The starting design is a 64-residue helical minibinder set against cobalt-precorrin 5A hydrolase from Azospirillaceae.

Target sequence: MVGRPLIAGIGCRRGTSLAALSSALNDALANADRTRVDLTALASWTGKGDEPGLLALAEGWGLPLHLLDSDALTAQPVSQPSAAVTTLTGLPSVAEAAARATAGPNARPLLPRHVVGGVVVALVEGT

Starting binder: NMSKKEREEFIKEVKEWHIELEEQLGLPPKLEKLLNKAFKKLKKGEFKSEKEFIYFFRKNLPPL

Here is the predicted structure of the unmutated complex.
């Protein structure tokens, strides 16, 4: 039985470990009263396509990883823009925007921005 | 015009922005190079305002 899609958008520094990513994602899920089995996909921007920790997270959790380019991110009506990213680059919150782009139109943010150990997680629910 | 104290406080803010950019984007090399250049100019007092710093950064922003 397929419920509503739940997408985790991820932002992180280069070289962030699988352990740090897993910990942040588990913490974000718990904060939103969700569990790992509720997740249907991970999302981030194209510049993270070679991050070993993020790739390992997707593989280990059995989730597709969607990488969104700047145009796809810019199109998203994020609920909680990142002030620094928006001011300096014009991009919205990368984590929330990537999750929304993956979840599809009419997605709603369960958790627009959650930061643990330098990892940014957004949880967005599709219809 | 930015006073010395205003510049020092903006420098602290830019350091926080650096952290957030790193967390969200991971600072691709061209973006990191721009941020370092802009920060160096800021420390030298080459910007008259925060808006001038932001304009410089946005004008020189590489494709993401």
């Amino acid at each position: 039985m397929v419920g509503r899609p739940l997408i985790a958008g991820i932002g992180c520094r280069r070289g962030t470990s699988l352990a740090a990513l897993s910990s942040a994602l588990n913490d974000a899920l718990a904060n939103a009263d969700r569990t790992r089995v509720d997740l249907t996909a991970l999302a981030s921007w194209t510049g993270k396509g070679d991050e070993p920790g993020l790739l390992a997270l997707a593989e280990g959790w059995g989730l597709p990883l969607h990488l969104l380019d700047s145009d796809a991110l810019t199109a998203q009506p994020v609920s909680q823009p990142s002030a620094a990213v928006t001011t300096l680059t014009g991009l919205p919150s990368v984590a929330e925007a990537a999750a929304r782009a993956t979840a599809g139109p009419n997605a709603r943010p369960l958790l627009p921005r959650h930061v643990v150990g330098g990892v940014v997680v957004a949880l967005v629910e599709g219809t | 015009n930015m006073s010395k104290k205003e510049r020092e406080e903006f420098i602290k803010e830019v350091k926080e922005w650096h952290i957030e950019l790193e967390e969200q984007l991971g600072l691709p090399p061209k973006l990191e190079k721009l941020l370092n250049k802009a920060f160096k100019k800021l420390k030298k007092g080459e910007f008259k305002s925060e808006k001038e710093f932001i304009y410089f950064f946005r004008k020189n922003l590489p494709p993401l």

The binder's first helix makes most of the contacts. Its Trp17 and Leu21 lie against a target helix bearing Ala84, Val85 and Leu88, while its Glu20 and Glu22 pair with the target's Arg113 and Arg13. The binder's third helix rests on target Thr87 and Leu88, and its tail reaches target Ser70, Thr89 and Leu91.

All structures here are computed, and each change in binding is a model's prediction, never a measurement. Every mutant is made from the template, the best design so far, and compared with it. Mutations always refer to binder residues.

## Position 27

What happens when p.Leu27Gln puts an amide in the loop after the first helix? It is predicted to impair binding, and the template stays. Leu27 only grazes the target's Arg14, yet with glutamine the model cannot place the binder reliably. So slight a contact hardly explains the result. Perhaps the hydrophobic side chain helps shape the binder's own loop.

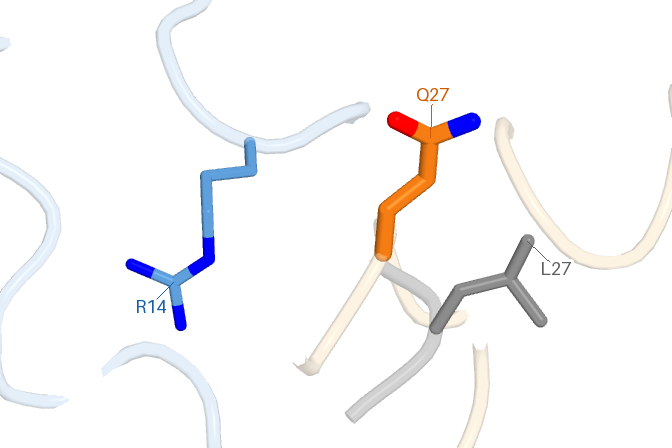
The p.Leu27Gln site beside target Arg14, with the old side chain in gray, the new one in orange and target residues in blue. Here and below, any dashes link polar atoms that lie close in one sampled model; the text goes by what most predictions agree on, which may be fewer bonds.

## Position 20

How does p.Glu20Asn, in the first helix, fare? It comes out behind in the prediction and is dropped. Glu20 hydrogen-bonds to target Ser82, lies against Ser82 and Ala84, and forms a salt bridge with Arg113. The mutant has no dependable pose. Asparagine is both shorter and uncharged, so lost reach, lost charge or both could be responsible.

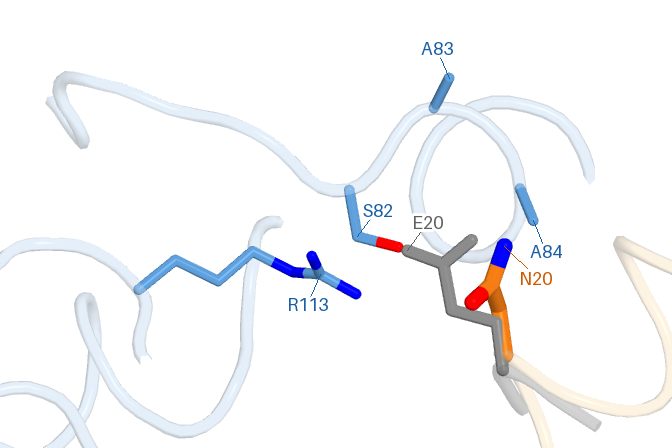
The p.Glu20Asn site with target Ser82, Ala83, Ala84 and Arg113.

## Position 21

What does an aromatic ring do one residue along, in p.Leu21Phe? The modelled interface deteriorates, so leucine stays. Leu21 nestles against the target's Val85 and Leu88, whereas the phenylalanine version finds no convincing placement. Both side chains are hydrophobic, which points to shape: a broad, rigid ring may not fit where a branched chain does.

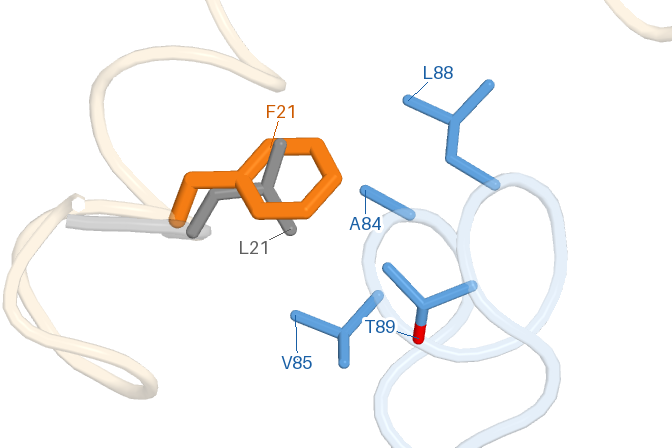
The p.Leu21Phe site with target Ala84, Val85, Leu88 and Thr89.

## Positions 26 and 64

What follows from p.Gly26Val + p.Leu64Trp, which enlarges a loop residue and the C-terminal one? The predicted effect is negative, and neither is kept. Gly26 brushes target Cys12, Arg13, Arg14 and Lys48. Leu64 lies on target Thr89 and Leu91, with its backbone hydrogen-bonded to Ser70. The double mutant's position is uncertain. Valine could strain a turn that suits glycine, or tryptophan could crowd the tail, but we cannot separate the two.

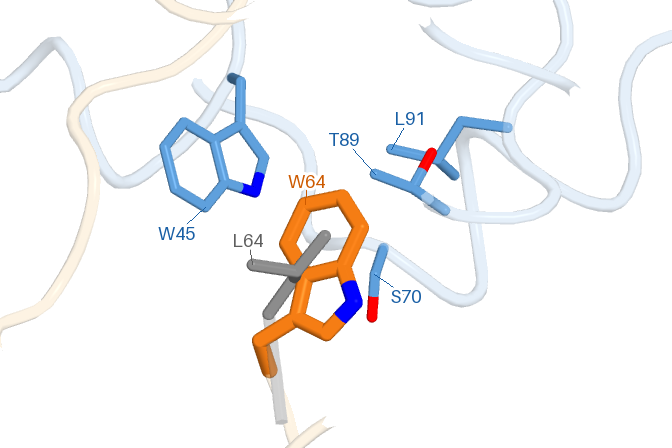
The p.Leu64Trp site with target Trp45, Ser70, Thr89 and Leu91.

## Positions 22 and 64

And what of p.Glu22Gln + p.Leu64Lys, in the first helix and the tail? This pair is predicted to impair binding, leaving the template unchanged. Glu22 rests against target Arg13 in a salt bridge that neutral glutamine cannot make. Lysine, meanwhile, brings a charge to where leucine covers target Thr89 and Leu91. Either could be costly, and no reliable pose emerges to help us choose.

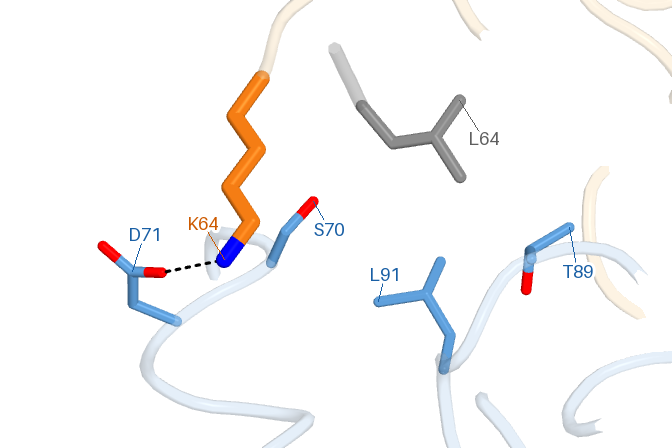
The p.Leu64Lys site with target Ser70, Asp71, Thr89 and Leu91.

## Position 23

How does the first helix take p.Glu23Thr? The prediction is essentially unchanged, and the template keeps glutamate. Both residues hydrogen-bond through their backbone to the backbone of target Cys12, while side-chain contact shifts from target Gly118 to Val120. A main-chain bond needs no particular side chain, which probably explains the tolerance.

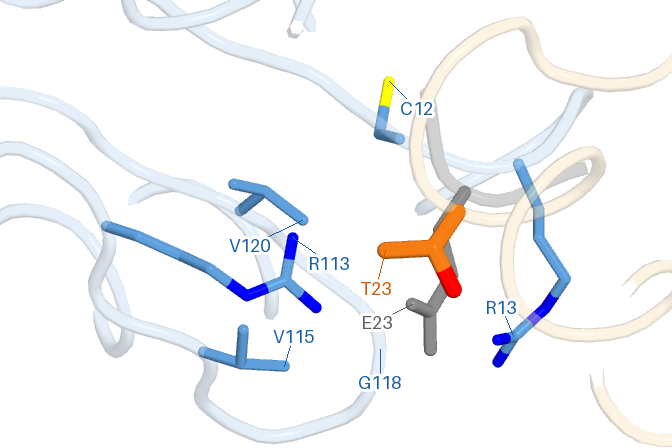
The p.Glu23Thr site with target Cys12, Arg13, Gly118 and Val120.

## Position 58

Moving to the third helix, what does p.Arg58Tyr do? The modelled interface deteriorates, and the mutant is set aside. Arg58 lies along target Leu88 and hydrogen-bonds to the backbone of Thr87. With tyrosine, the model has no firm answer for where the binder sits. A stiff ring may be unable to follow the surface as arginine's long, flexible chain does.

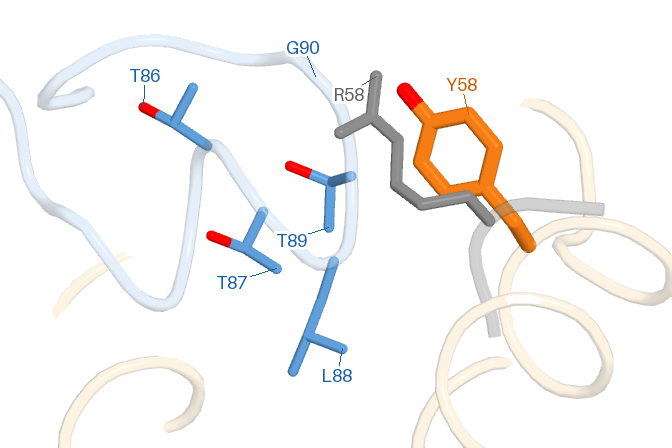
The p.Arg58Tyr site with target Thr87, Leu88 and Thr89.

## Position 24

What comes of p.Gln24Glu, which turns an amide into an acid near the end of the first helix? It is predicted to improve binding, and this mutant becomes the template. Gln24 touches target Val85, Val94 and Val120 and hydrogen-bonds to the backbone of Val94 and Ala95. Glu24 keeps the Val85 contact and the Val94 bond, gives up the others, and gains contact with target Ser82 and a salt bridge to Arg113. The side chains are nearly the same shape, so the likely advantage is a negative charge that complements the arginine.

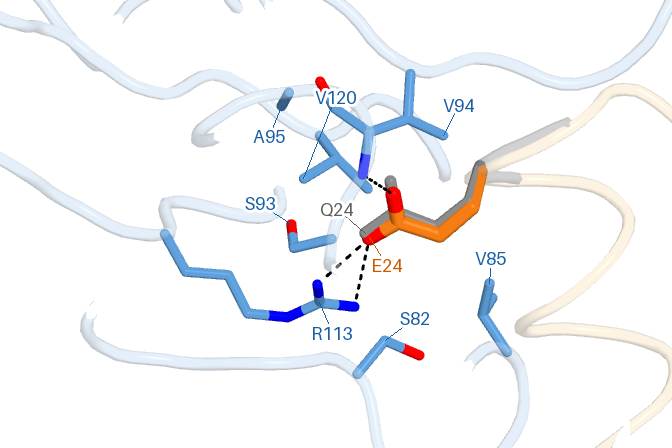
The p.Gln24Glu site with target Ser82, Val85, Val94, Ala95 and Arg113.

## Position 24 again

What if p.Glu24Leu makes the same position hydrophobic? It comes out far behind in the prediction, so Glu24 stays, and the mutant cannot be docked with any certainty. Leucine might seem suited to the target's nearby valines, but it can neither hydrogen-bond to the Val94 backbone, as glutamine and glutamate both do, nor pair with Arg113. This site appears to need a polar tip.

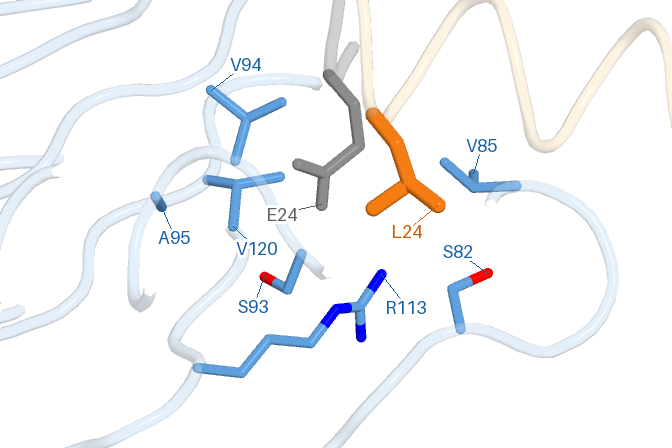
The p.Glu24Leu site with target Ser82, Val85, Val94 and Arg113.

## Position 31

What is the effect of p.Leu31Met, in the second helix? The modelled interface improves greatly, giving us a new template. Leu31 has no consistent contact with the target, and Met31 only skims its Thr89.

The other changes lie elsewhere. Binder Glu20 and Glu24 gain hydrogen bonds to the backbone of target Ala83 and Ala95, respectively, and binder Leu25 meets target Val85. Binder Arg58 loses its bond to target Thr87 and a contact with Thr89. Flexible methionine may let the first helix settle more closely, though that is only an inference.

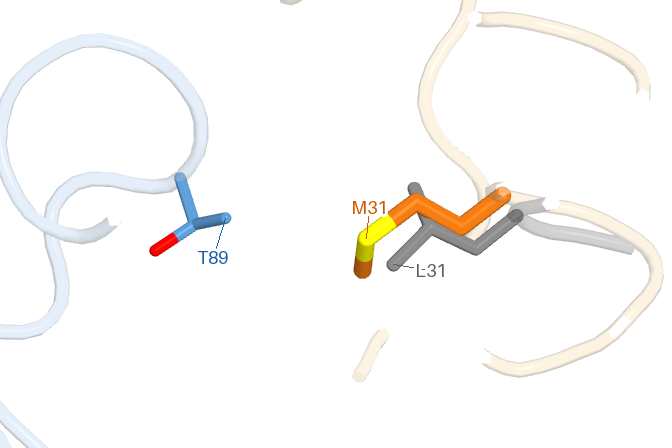
The p.Leu31Met site with target Thr89.

## Position 64

How does the tail respond to p.Leu64Tyr alone? The predicted effect is strongly negative, and leucine is retained. Leu64 now touches target Trp45, Thr89 and Leu91 and bonds through its backbone to Ser70. Tyrosine keeps all this, presses on Ser70 and adds a hydrogen bond to the Thr89 backbone.

However, binder Glu20 loses its links to target Ala83 and Arg113, and binder Glu24 no longer lies against Val94. Accommodating the ring may shift the first helix. Extra contacts at one site need not make a better interface.

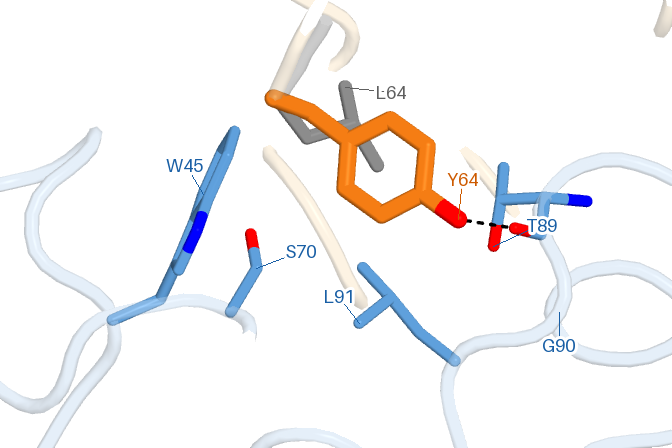
The p.Leu64Tyr site with target Trp45, Ser70, Thr89 and Leu91.

## Positions 25 and 54

Where does p.Leu25Met + p.Ile54Val, in the first and third helices, leave us? It comes out ahead in the prediction, and both mutations enter the template. Like leucine, Met25 touches target Trp45 and Val85 and bonds through its backbone to Lys48, but it drops the contact with Val94. Val54 sits on target Thr87 just as isoleucine does, and binder Glu20 loses its salt bridge to Arg113. These contacts do not explain the gain, and this mutant alone cannot assign the credit.

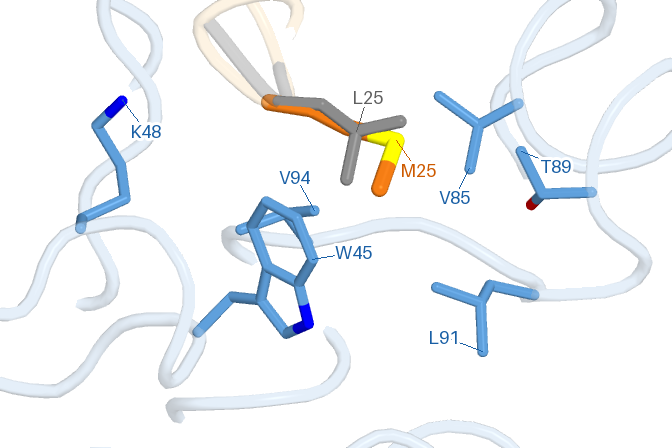
The p.Leu25Met site with target Trp45, Lys48, Val85 and Val94.

## Position 25

What happens if p.Met25Leu restores leucine while Val54 remains? The modelled interface deteriorates sharply, so methionine stays. Leucine keeps the contacts with target Trp45 and Lys48 but trades Val85 for Val94, and binder Glu20 gains a bond to the backbone of target Ala84.

This reversal isolates position 25: alongside Val54, methionine matters, while valine has shown no benefit of its own. An unbranched chain may fit better between the target's Trp45 and Val85. Still, leucine reaches Val85 in the previous template, so that contact cannot be the whole explanation.

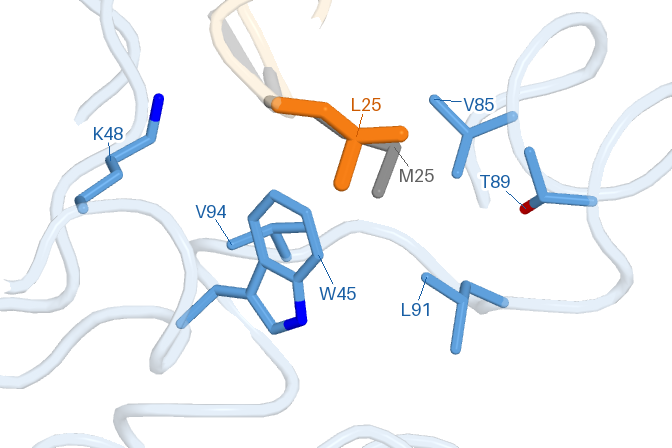
The p.Met25Leu site with target Trp45, Lys48, Val85 and Val94.

## Position 56

Does p.Phe56Tyr, adding a hydroxyl in the third helix, make a difference? The predicted effect is neutral, and the template stands. Neither ring makes lasting contact with the target, so the hydroxyl presumably has nothing there to engage or disturb.

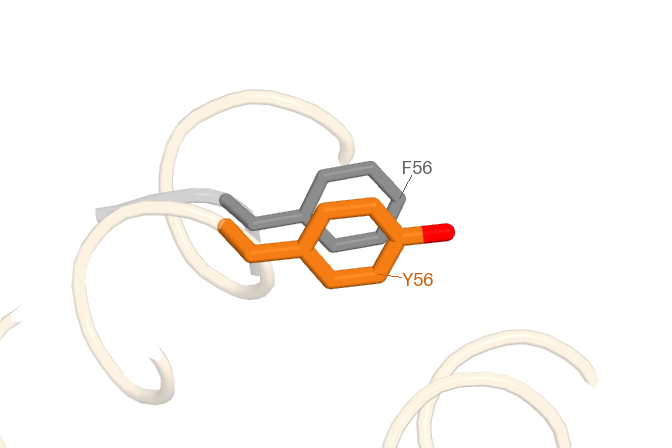
The p.Phe56Tyr site, with no target residue close enough to draw.

## Position 27 again

How does a positive charge fare in the loop, with p.Leu27Lys? It is predicted to impair binding severely and is discarded. Leucine's faint contact with target Arg14 gives way to a complex the model cannot settle. Repulsion from that arginine is conceivable, but it would not explain why neutral glutamine also falls behind. Loss of hydrophobic support for the loop fits both mutants.

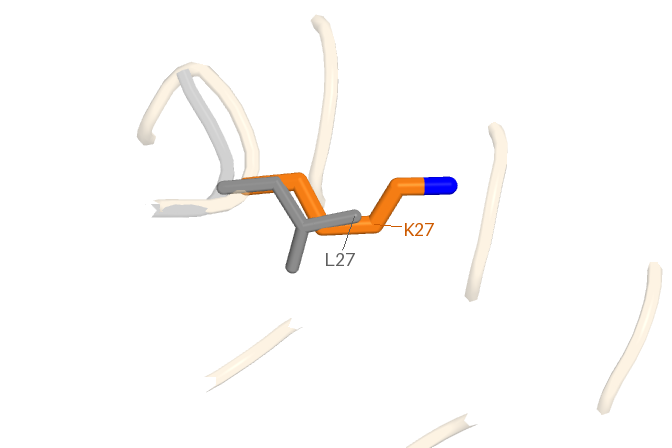
The p.Leu27Lys site, with no target residue close enough to draw.

## Position 57

What does p.Phe57Leu, a smaller hydrophobic residue in the third helix, bring? The predicted effect is strongly negative, so phenylalanine remains. Both side chains touch target Leu88, but the surroundings rearrange. Binder Glu20 regains its salt bridge to target Arg113, Met25 gains a backbone bond to target Trp45, and Arg58 meets target Thr89. In exchange, binder Glu20 loses its bond to target Ala83, Glu22 its salt bridge to Arg13, and Met25 its contact with Val85. The ring's bulk may hold the binder's helices in register with the target.

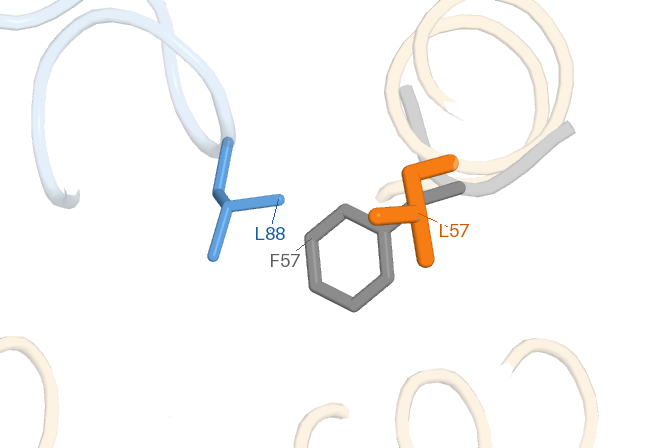
The p.Phe57Leu site with target Leu88.

## Position 39

What about p.Phe39Met, in the second helix? It comes out about level in the prediction and is not adopted. Neither residue steadily touches the target, and methionine is probably hydrophobic enough to stand in for the ring within the binder.

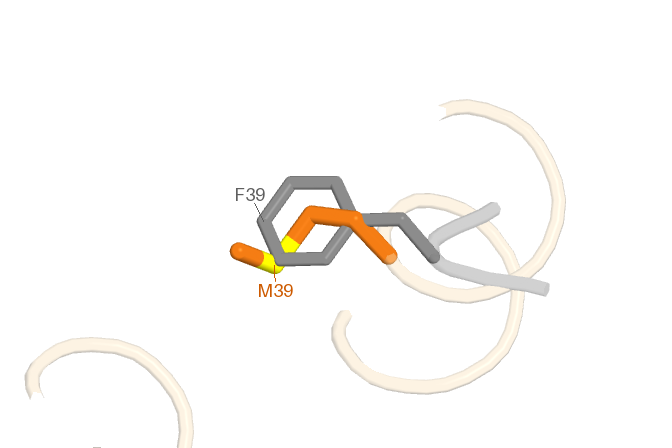
The p.Phe39Met site, with no target residue close enough to draw.

## What the target wants

The best design carries p.Gln24Glu + p.Leu25Met + p.Leu31Met + p.Ile54Val. It comes out far ahead of the start in the prediction, with a confidently modelled interface.

Final binder: NMSKKEREEFIKEVKEWHIELEEEMGLPPKMEKLLNKAFKKLKKGEFKSEKEFVYFFRKNLPPL

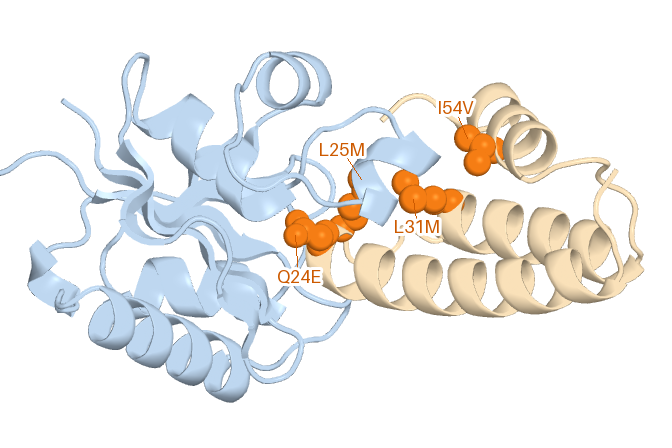
The whole final complex, with the target in pale blue, the binder in pale orange and side chains that differ from the start as orange spheres.

The predictions favor a well-fitted hydrophobic cover for the target helix around Val85 and Leu88. On the binder, that means the untested Trp17, leucine rather than a ring at 21, methionine at 25 reaching target Trp45, and an aromatic Phe57. Arginine is preferred to tyrosine at 58, and leucine to tyrosine at 64.

Beside this patch, they favor glutamates. Binder Glu24 pairs with target Arg113 and bonds to the backbone of Val94 and Ala95, while Glu20 engages Ser82 and Ala83. Binder Glu22 pairs with target Arg13, though it is never tested alone. Binder positions 23 and 26 meet target Cys12 backbone to backbone, and 23 tolerates threonine.

Residues that scarcely meet the target also count: the predictions favor methionine at binder position 31 and leucine at 27, while 39 and 56 accept conservative swaps. The changes they discourage are a hydrophobic residue at 24, a shorter neutral one at 20, polar ones at 27, a smaller one at 57, and rings at 21, 58 or 64.